# A nanobody against bacterial translation initiation factor IF-1

The surface this nanobody covers on bacterial translation initiation factor IF-1 is made of strands and loops. It offers exposed hydrophobic side chains, a run of aspartates beside a histidine, and a loop with a tyrosine between two prolines.

Target sequence: MCWSDLGAPLLLRTRRHPPTLRPVSKDDHIEFDGVVIEVLTGGMFRVKIDDDHSVIAHLAGKMRKFRIKVVLGDRVKVAVSPYDPNRGRIIYRVR

Starting nanobody: QVQLVETGGGLVQAGGSLRLSCAASGRTISTYWIAWFRQAPGTEREFVALITVRGRTFYADSVKGRFVISRDNDKNMAYLQMNSLKSEDTAIYYCGAYPLTKYLSSGPNPGRIYWGQGTQVTVSS

The two are predicted to dock like this:
Amino acid sequence: MCWSDLGAPLLLRTRRHPPTLRPVSKDDHIEFDGVVIEVLTGGMFRVKIDDDHSVIAHLAGKMRKFRIKVVLGDRVKVAVSPYDPNRGRIIYRVR
Amino acid sequence: QVQLVETGGGLVQAGGSLRLSCAASGRTISTYWIAWFRQAPGTEREFVALITVRGRTFYADSVKGRFVISRDNDKNMAYLQMNSLKSEDTAIYYCGAYPLTKYLSSGPNPGRIYWGQGTQVTVSS
């Protein structure tokens, strides 16, 4: 259970960012080819990727914006973060 | 469960090389992705390199071309060869193992990462 908290207005960030101690971006991802092996609730999918490993994935926003549907058995490309390797984003459908 | 121990850290001059080792016990690593992360004081743990079960490798941009991750499943070992070291590479380096999640529905904790205790790398100018 997450709690809402209003009490964090203090900004003590320095004017200079430390150089590259933790290069984190939305583009830090590993792309895998995969097959949808299970359709889950909440718009989620279990996708088997090509290392005999599966991730729980959602459709990326672009796919949802264009109303691209994914079903059991579809071949897809999934973006996986090394910081959270059991979750992914389906970024396009290969078929 | 798998247990991981990192060795090979130490003090090295800029431009030098070190090879870190990650010894696994309890389970074979042949079905695990293996990664190296690092953490400098006052920062969050940062991705360095990853090697999959099939041997595909991935690197953070900051280390590409300088670091090489490898694995030796027969010895239950993974390695990080660090070349052309810079002062900004100074950190505690951690080995992590990502358990293979099969097709089947997994239990309450699928894909938990197992971490070692870390090894200090200090790069002096």

Numbering is sequential along each chain and follows no antibody scheme. All structures and binding outcomes here are computed, not measured. Each trial mutates the current lead, the best design so far, and is compared with it.

## Trial 1: proline in place of Leu104

Predicted affinity is higher with Pro104 than in the starting design. Leu104, in CDR3, has no consistent contact with the target. The binder repositions, and proline rests against the target's Ser54, Val55, Ile56 and Asn86. Its ring restricts the backbone and may hold the loop against this patch. The variant becomes the current lead.

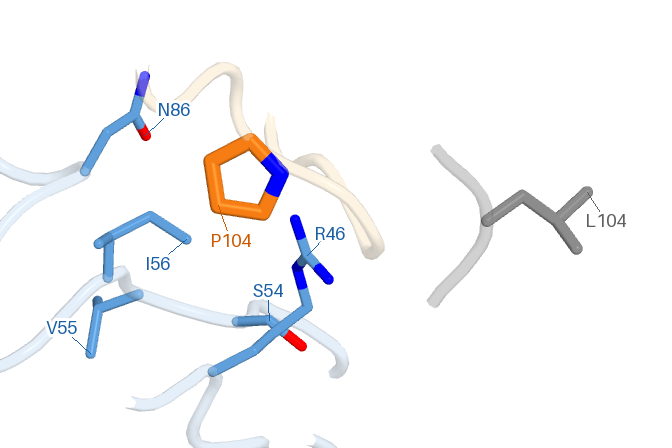
Proline (orange) in place of Leu104 (gray, from the old binder laid onto the new pose), with target residues in blue, including Ser54, Val55, Ile56 and Asn86. These views use one predicted model apiece and draw its polar contacts as dashes; only those that persist from model to model count as bonds in the text.

## Trial 2: aspartate in place of Tyr98

The Asp98 variant is predicted to bind less avidly than the current lead. Tyr98, in CDR3, lies against the target's Pro85 and hydrogen-bonds to the backbone of its Pro82. Aspartate keeps the Pro85 contact but loses the bond, and the binder shifts. A short, charged side chain is probably a poor substitute for an aromatic face beside proline. Tyrosine stays.

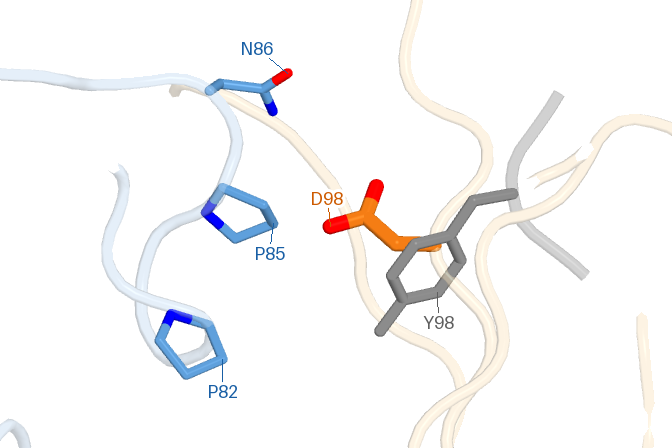
Aspartate in place of Tyr98, with the target's Pro82, Pro85 and Asn86.

## Trial 3: lysine in place of Pro99, valine in place of Ser105

Given both CDR3 mutations, the variant is expected to roughly equal the current lead. Pro99 only grazes the target's His53, and lysine finds no lasting partner. Ser105 brushes the target's Ile56 and Arg87, while valine brushes Ile56 alone. Both positions appear peripheral, and neither mutation is kept.

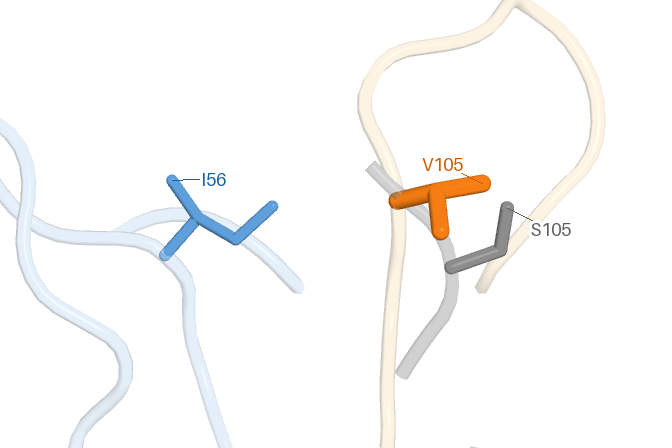
Valine in place of Ser105, with the target's Ile56.

## Trial 4: valine in place of Trp33

Carrying Val33, the nanobody is predicted to be a far weaker binder than the current lead. Trp33, in CDR1, sits against the target's Phe32, Ile49, His53 and Pro85 and hydrogen-bonds to its Asp51. Valine holds none of these contacts, and the binding geometry changes. The indole combines a broad nonpolar face with a hydrogen-bond donor, so hydrophobicity without that size and shape seems insufficient. Tryptophan stays.

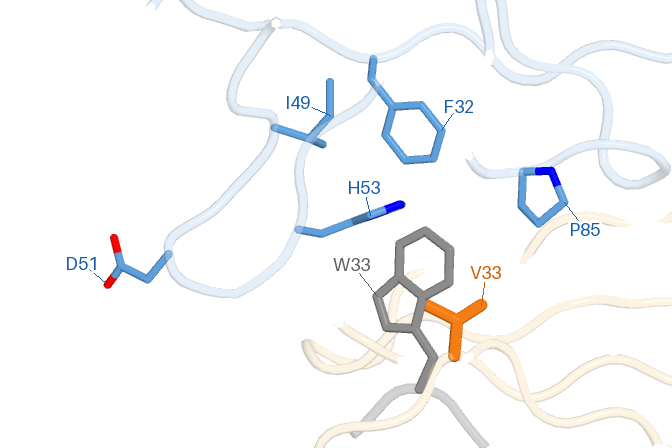
Valine in place of Trp33, with the target's Phe32, Ile49, Asp51, His53 and Pro85.

## Trial 5: tyrosine in place of Ile113

Relative to the current lead, Tyr113 is predicted to favor complex formation. Ile113, in CDR3, touches the target's Pro85 in the starting design but has no dependable contact in the current lead. Tyrosine reaches the target's Pro82 and Pro85 and hydrogen-bonds to the Pro82 backbone. As the binder resettles, its Tyr98 gives up that backbone partner and instead touches and hydrogen-bonds to the target's Asn86. Aromatic rings pair well with prolines, which may explain the gain. This variant, retaining Pro104, becomes the current lead.

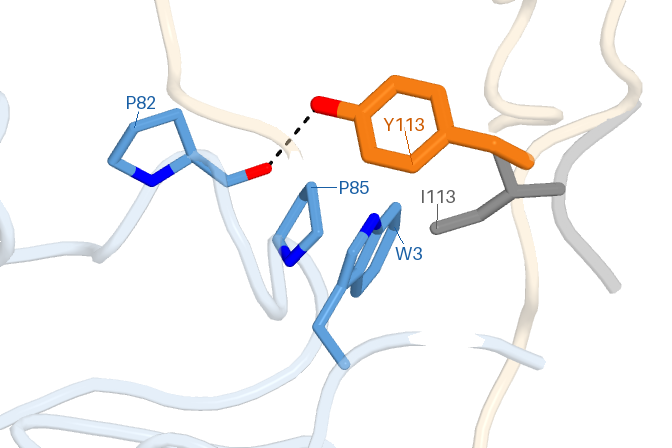
Tyrosine in place of Ile113, the old binder laid onto the new pose, with the target's Trp3, Pro82 and Pro85.

## Trial 6: isoleucine in place of both Tyr59 and Pro110

The model classes this double mutant as affinity-neutral. Position 59, in CDR2, does not engage the target with either side chain. In CDR3, Pro110 skims the target's Asp84 and Asn86, whereas isoleucine leans on its Arg87 in an altered pose. The added contact brings no evident benefit, and the pair is set aside.

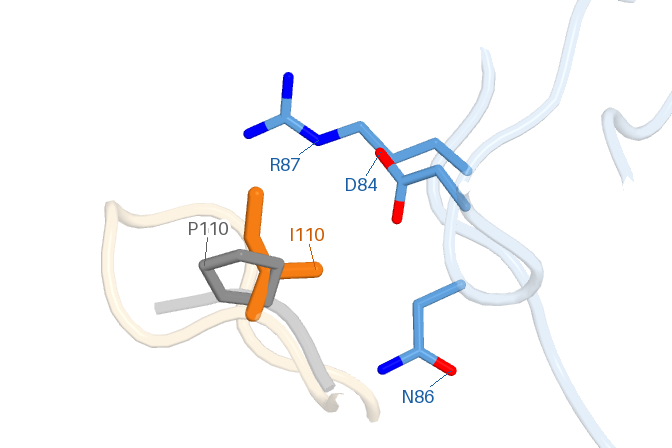
Isoleucine in place of Pro110, the old binder laid onto the new pose, with the target's Asp84, Asn86 and Arg87.

## Trial 7: tryptophan in place of Tyr98

With Trp98, predicted affinity is similar to that of the current lead. Both rings lie against the target's Pro85 and Asn86, but only tyrosine hydrogen-bonds to Asn86. Alongside the aspartate result, this suggests that a large aromatic surface matters more here than a particular hydrogen bond. The lead keeps tyrosine.

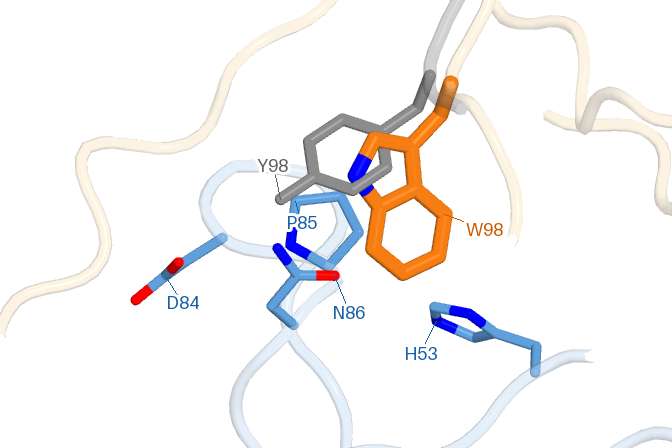
Tryptophan in place of Tyr98, with the target's His53, Asp84, Pro85 and Asn86.

## Trial 8: glutamate in place of Arg56

The Glu56 variant is predicted to bind about as well as the current lead. Arg56, in CDR2, hydrogen-bonds to the backbone of the target's Glu31, while glutamate merely grazes its Phe32. The binder moves, and its Pro104 loses a contact with the target's Arg46. Tolerance of a charge reversal suggests that the arginine's bond contributes little. The mutation is not carried forward.

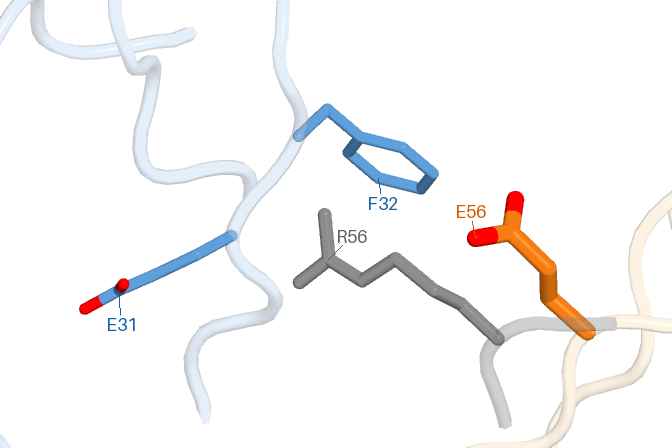
Glutamate in place of Arg56, with the target's Glu31 and Phe32.

## Trial 9: leucine in place of Pro110

Given Leu110, the variant is expected to match the current lead. Proline's glancing contacts with the target's Asp84 and Asn86 give way to equally faint ones with Asn86 and Arg87. This polar edge seems to offer little to a larger hydrophobic side chain. Proline remains.

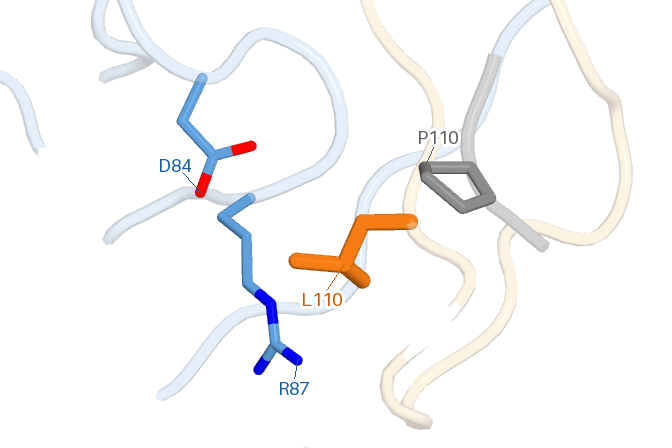
Leucine in place of Pro110, with the target's Asp84 and Arg87.

## Trial 10: proline in place of Phe58

Carrying Pro58, the nanobody is predicted to bind much as the current lead does. Phe58, in CDR2, covers the target's Ile30 and Phe32, and proline keeps only Ile30. In the adjusted pose, the binder's Arg54 trades a salt bridge with the target's Asp51 for contact with Asp50, and its Pro104 leaves the target's Arg46. The contacts do not explain why these losses cost so little. The lead is unchanged.

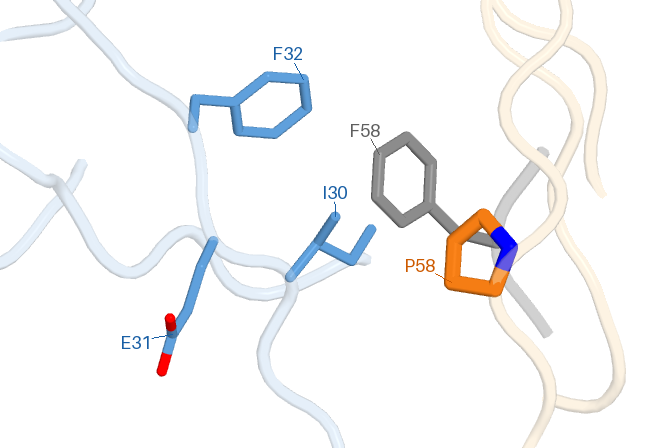
Proline in place of Phe58, with the target's Ile30, Glu31 and Phe32.

## Trial 11: glutamine in place of Tyr103

In the model, Gln103 seems to leave complex formation unaffected. Tyr103, in CDR3, rests against the target's Arg46, which glutamine scarcely reaches. Aromatic rings often pair favorably with arginine, but this pairing appears dispensable. The mutation is not adopted.

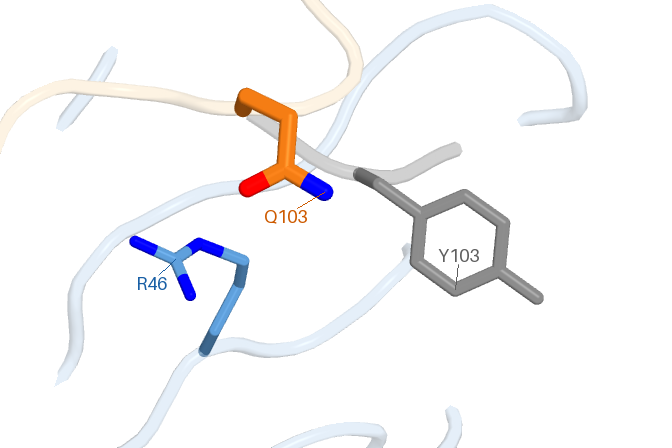
Glutamine in place of Tyr103, with the target's Arg46.

## Trial 12: leucine in place of Tyr59

The Leu59 mutant is computed to be affinity-neutral. Neither side chain makes sustained contact with the target, consistent with a position outside the interface. Tyrosine is retained.

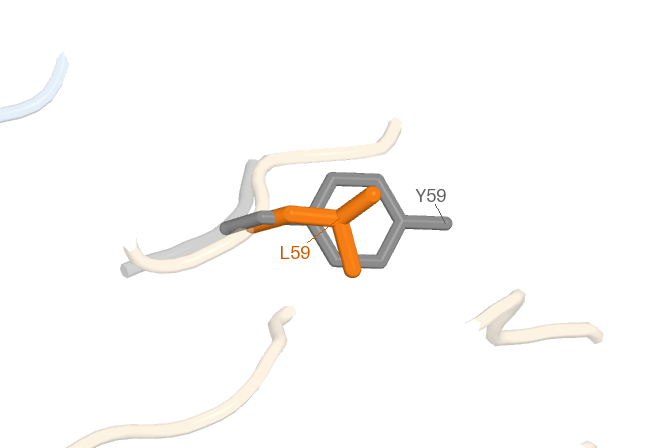
Leucine in place of Tyr59, with no target residue close enough to be drawn.

## Trial 13: asparagine in place of Thr101

Predicted affinity with Asn101 is close to that of the current lead. This CDR3 position uses its backbone to hydrogen-bond with the target's Asp52, His53 and Ser54, and asparagine preserves those bonds. The binder's Lys102 gains a backbone bond to the target's Asp52, while its Pro104 loses the target's Arg46. Main-chain recognition plausibly explains the tolerance. Threonine stays.

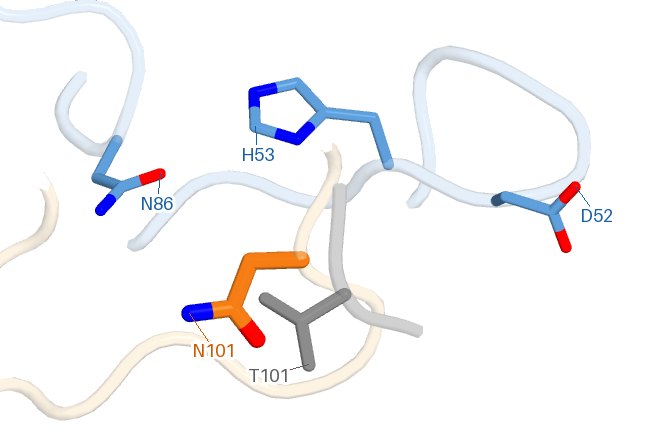
Asparagine in place of Thr101, with the target's Asp52, His53 and Asn86.

## Trial 14: phenylalanine in place of Tyr113

The Phe113 variant is expected to bind about as avidly as the current lead. Removing the hydroxyl ends the hydrogen bond and the contact with the target's Pro82, but the ring still meets its Pro85. The earlier gain over isoleucine therefore probably owes more to the ring than to the bond. The lead keeps tyrosine.

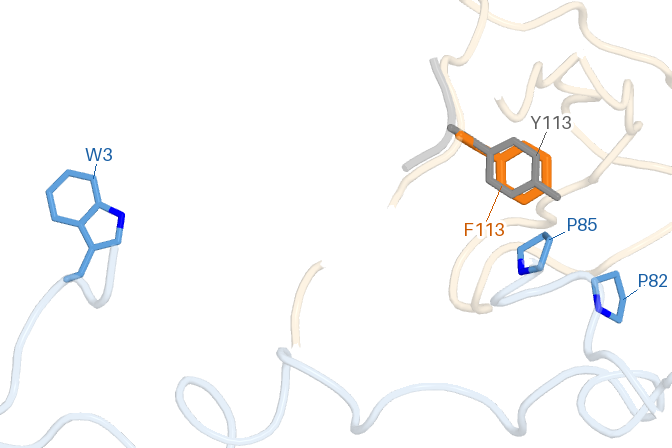
Phenylalanine in place of Tyr113, with the target's Trp3, Pro82 and Pro85.

## Trial 15: valine in place of Leu100, leucine in place of Pro104

Given these CDR3 mutations, the variant is expected to surpass the current lead. Leu100 touches the target's Asp52 and His53, whereas the shorter valine touches Asp51 and His53. Restoring Leu104 gives up proline's contacts with the target's Arg46, Ser54, Val55, Ile56 and Asn86, including a backbone hydrogen bond to Arg46.

The binder settles differently. Its Trp33 regains a hydrogen bond to the target's Asp51, and its Val53 now meets that aspartate and bonds to it through the backbone. Meanwhile, the binder's Thr101 loses backbone-to-backbone bonds with the target's Asp52 and Ser54, and its Lys102 loses a backbone bond to Ser54.

Closer engagement of Asp51 may outweigh the losses, but neither mutation can be credited alone. Proline's earlier advantage may depend on the surrounding sequence. Both mutations join Tyr113 in the new lead.

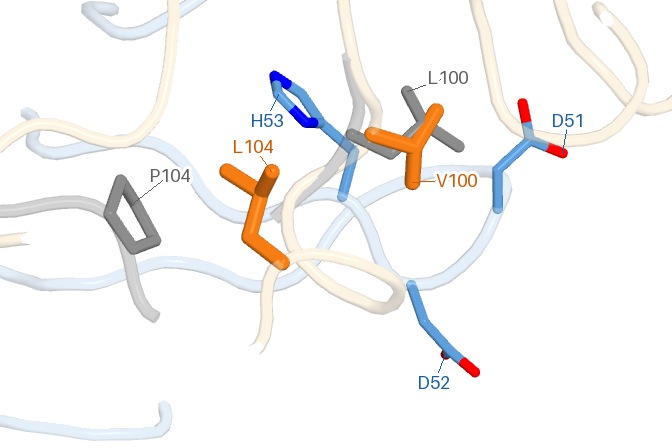
Valine in place of Leu100 and leucine in place of Pro104, the old binder laid onto the new pose, with the target's Asp51, Asp52 and His53.

## Trial 16: serine in place of Thr101

Carrying Ser101, the nanobody is predicted to be no different a binder from the current lead. Serine preserves the backbone hydrogen bond to the target's His53 and the bonds to both backbone and side chain of its Ser54. Threonine's extra methyl group appears unnecessary, but the lead is unchanged.

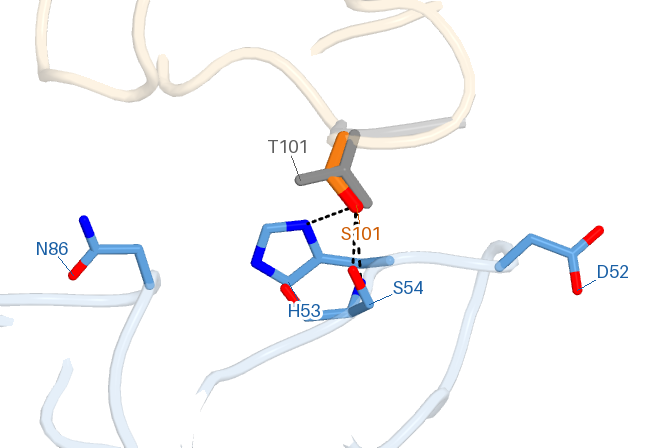
Serine in place of Thr101, with the target's Asp52, His53, Ser54 and Asn86.

## Trial 17: asparagine in place of Tyr98

Relative to the current lead, Asn98 is predicted to disfavor complex formation. Tyrosine here lies against the target's His53, Pro85 and Asn86 and hydrogen-bonds to Asn86. Asparagine bonds to His53 and Asn86 but stays closely packed only with Pro85.

As the binder shifts, its Arg56 gains contact with the target's Phe32, and its Arg112 with Tyr83 and Asp84. Its Leu50 loses the target's Ile30, while its Arg54 and Val100 lose interactions with Asp51. Since neutral asparagine fares poorly as aspartate does, and tryptophan is tolerated, the missing aromatic bulk is the likeliest cause. Tyrosine stays.

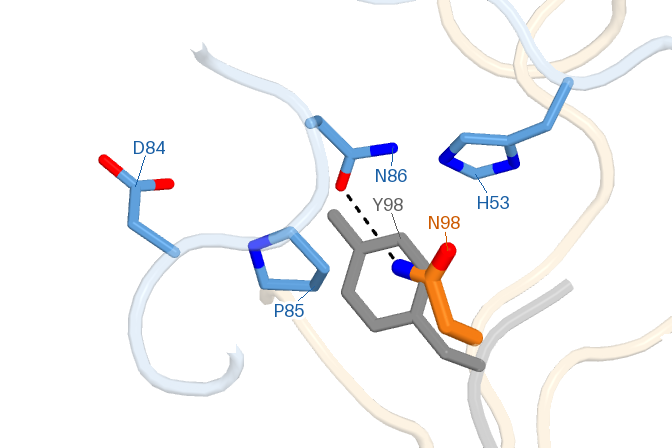
Asparagine in place of Tyr98, with the target's His53, Asp84, Pro85 and Asn86.

## The final design

The best design is the lead from trial 15, with valine in place of Leu100 and tyrosine in place of Ile113, and position 104 back to leucine. It is predicted to bind far better than the starting nanobody, and its interface is modelled with confidence.

Final nanobody: QVQLVETGGGLVQAGGSLRLSCAASGRTISTYWIAWFRQAPGTEREFVALITVRGRTFYADSVKGRFVISRDNDKNMAYLQMNSLKSEDTAIYYCGAYPVTKYLSSGPNPGRYYWGQGTQVTVSS

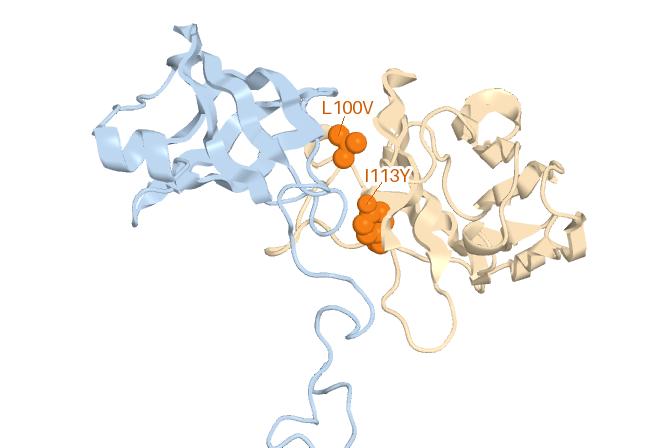
The whole final complex, with the target pale blue, the binder pale orange and the side chains that differ from the start as orange spheres.

## What this target wants from a binder

The predictions favor aromatic side chains around the target's Pro85. On the binder, these are tryptophan at 33, which also spans the target's Phe32, Ile49 and His53, tyrosine or tryptophan at 98, and tyrosine or phenylalanine at 113.

They also favor valine at binder position 100 together with leucine at 104, in a pose where the binder's Trp33, Val53, Arg54 and Val100 gather around the target's Asp51. Binder position 101 bonds through its backbone to the target's His53 and accepts the small polar residues tried. The binder's Phe37 and Phe47 against the target's Tyr83, and its Lys102 paired with the target's Asp52, are present but untested.

The mutations tried at binder positions 56, 58, 59, 99, 103, 105 and 110 make little predicted difference. What the predictions warn against is shrinking Trp33 or putting a short polar side chain at 98, even one that adds a hydrogen bond.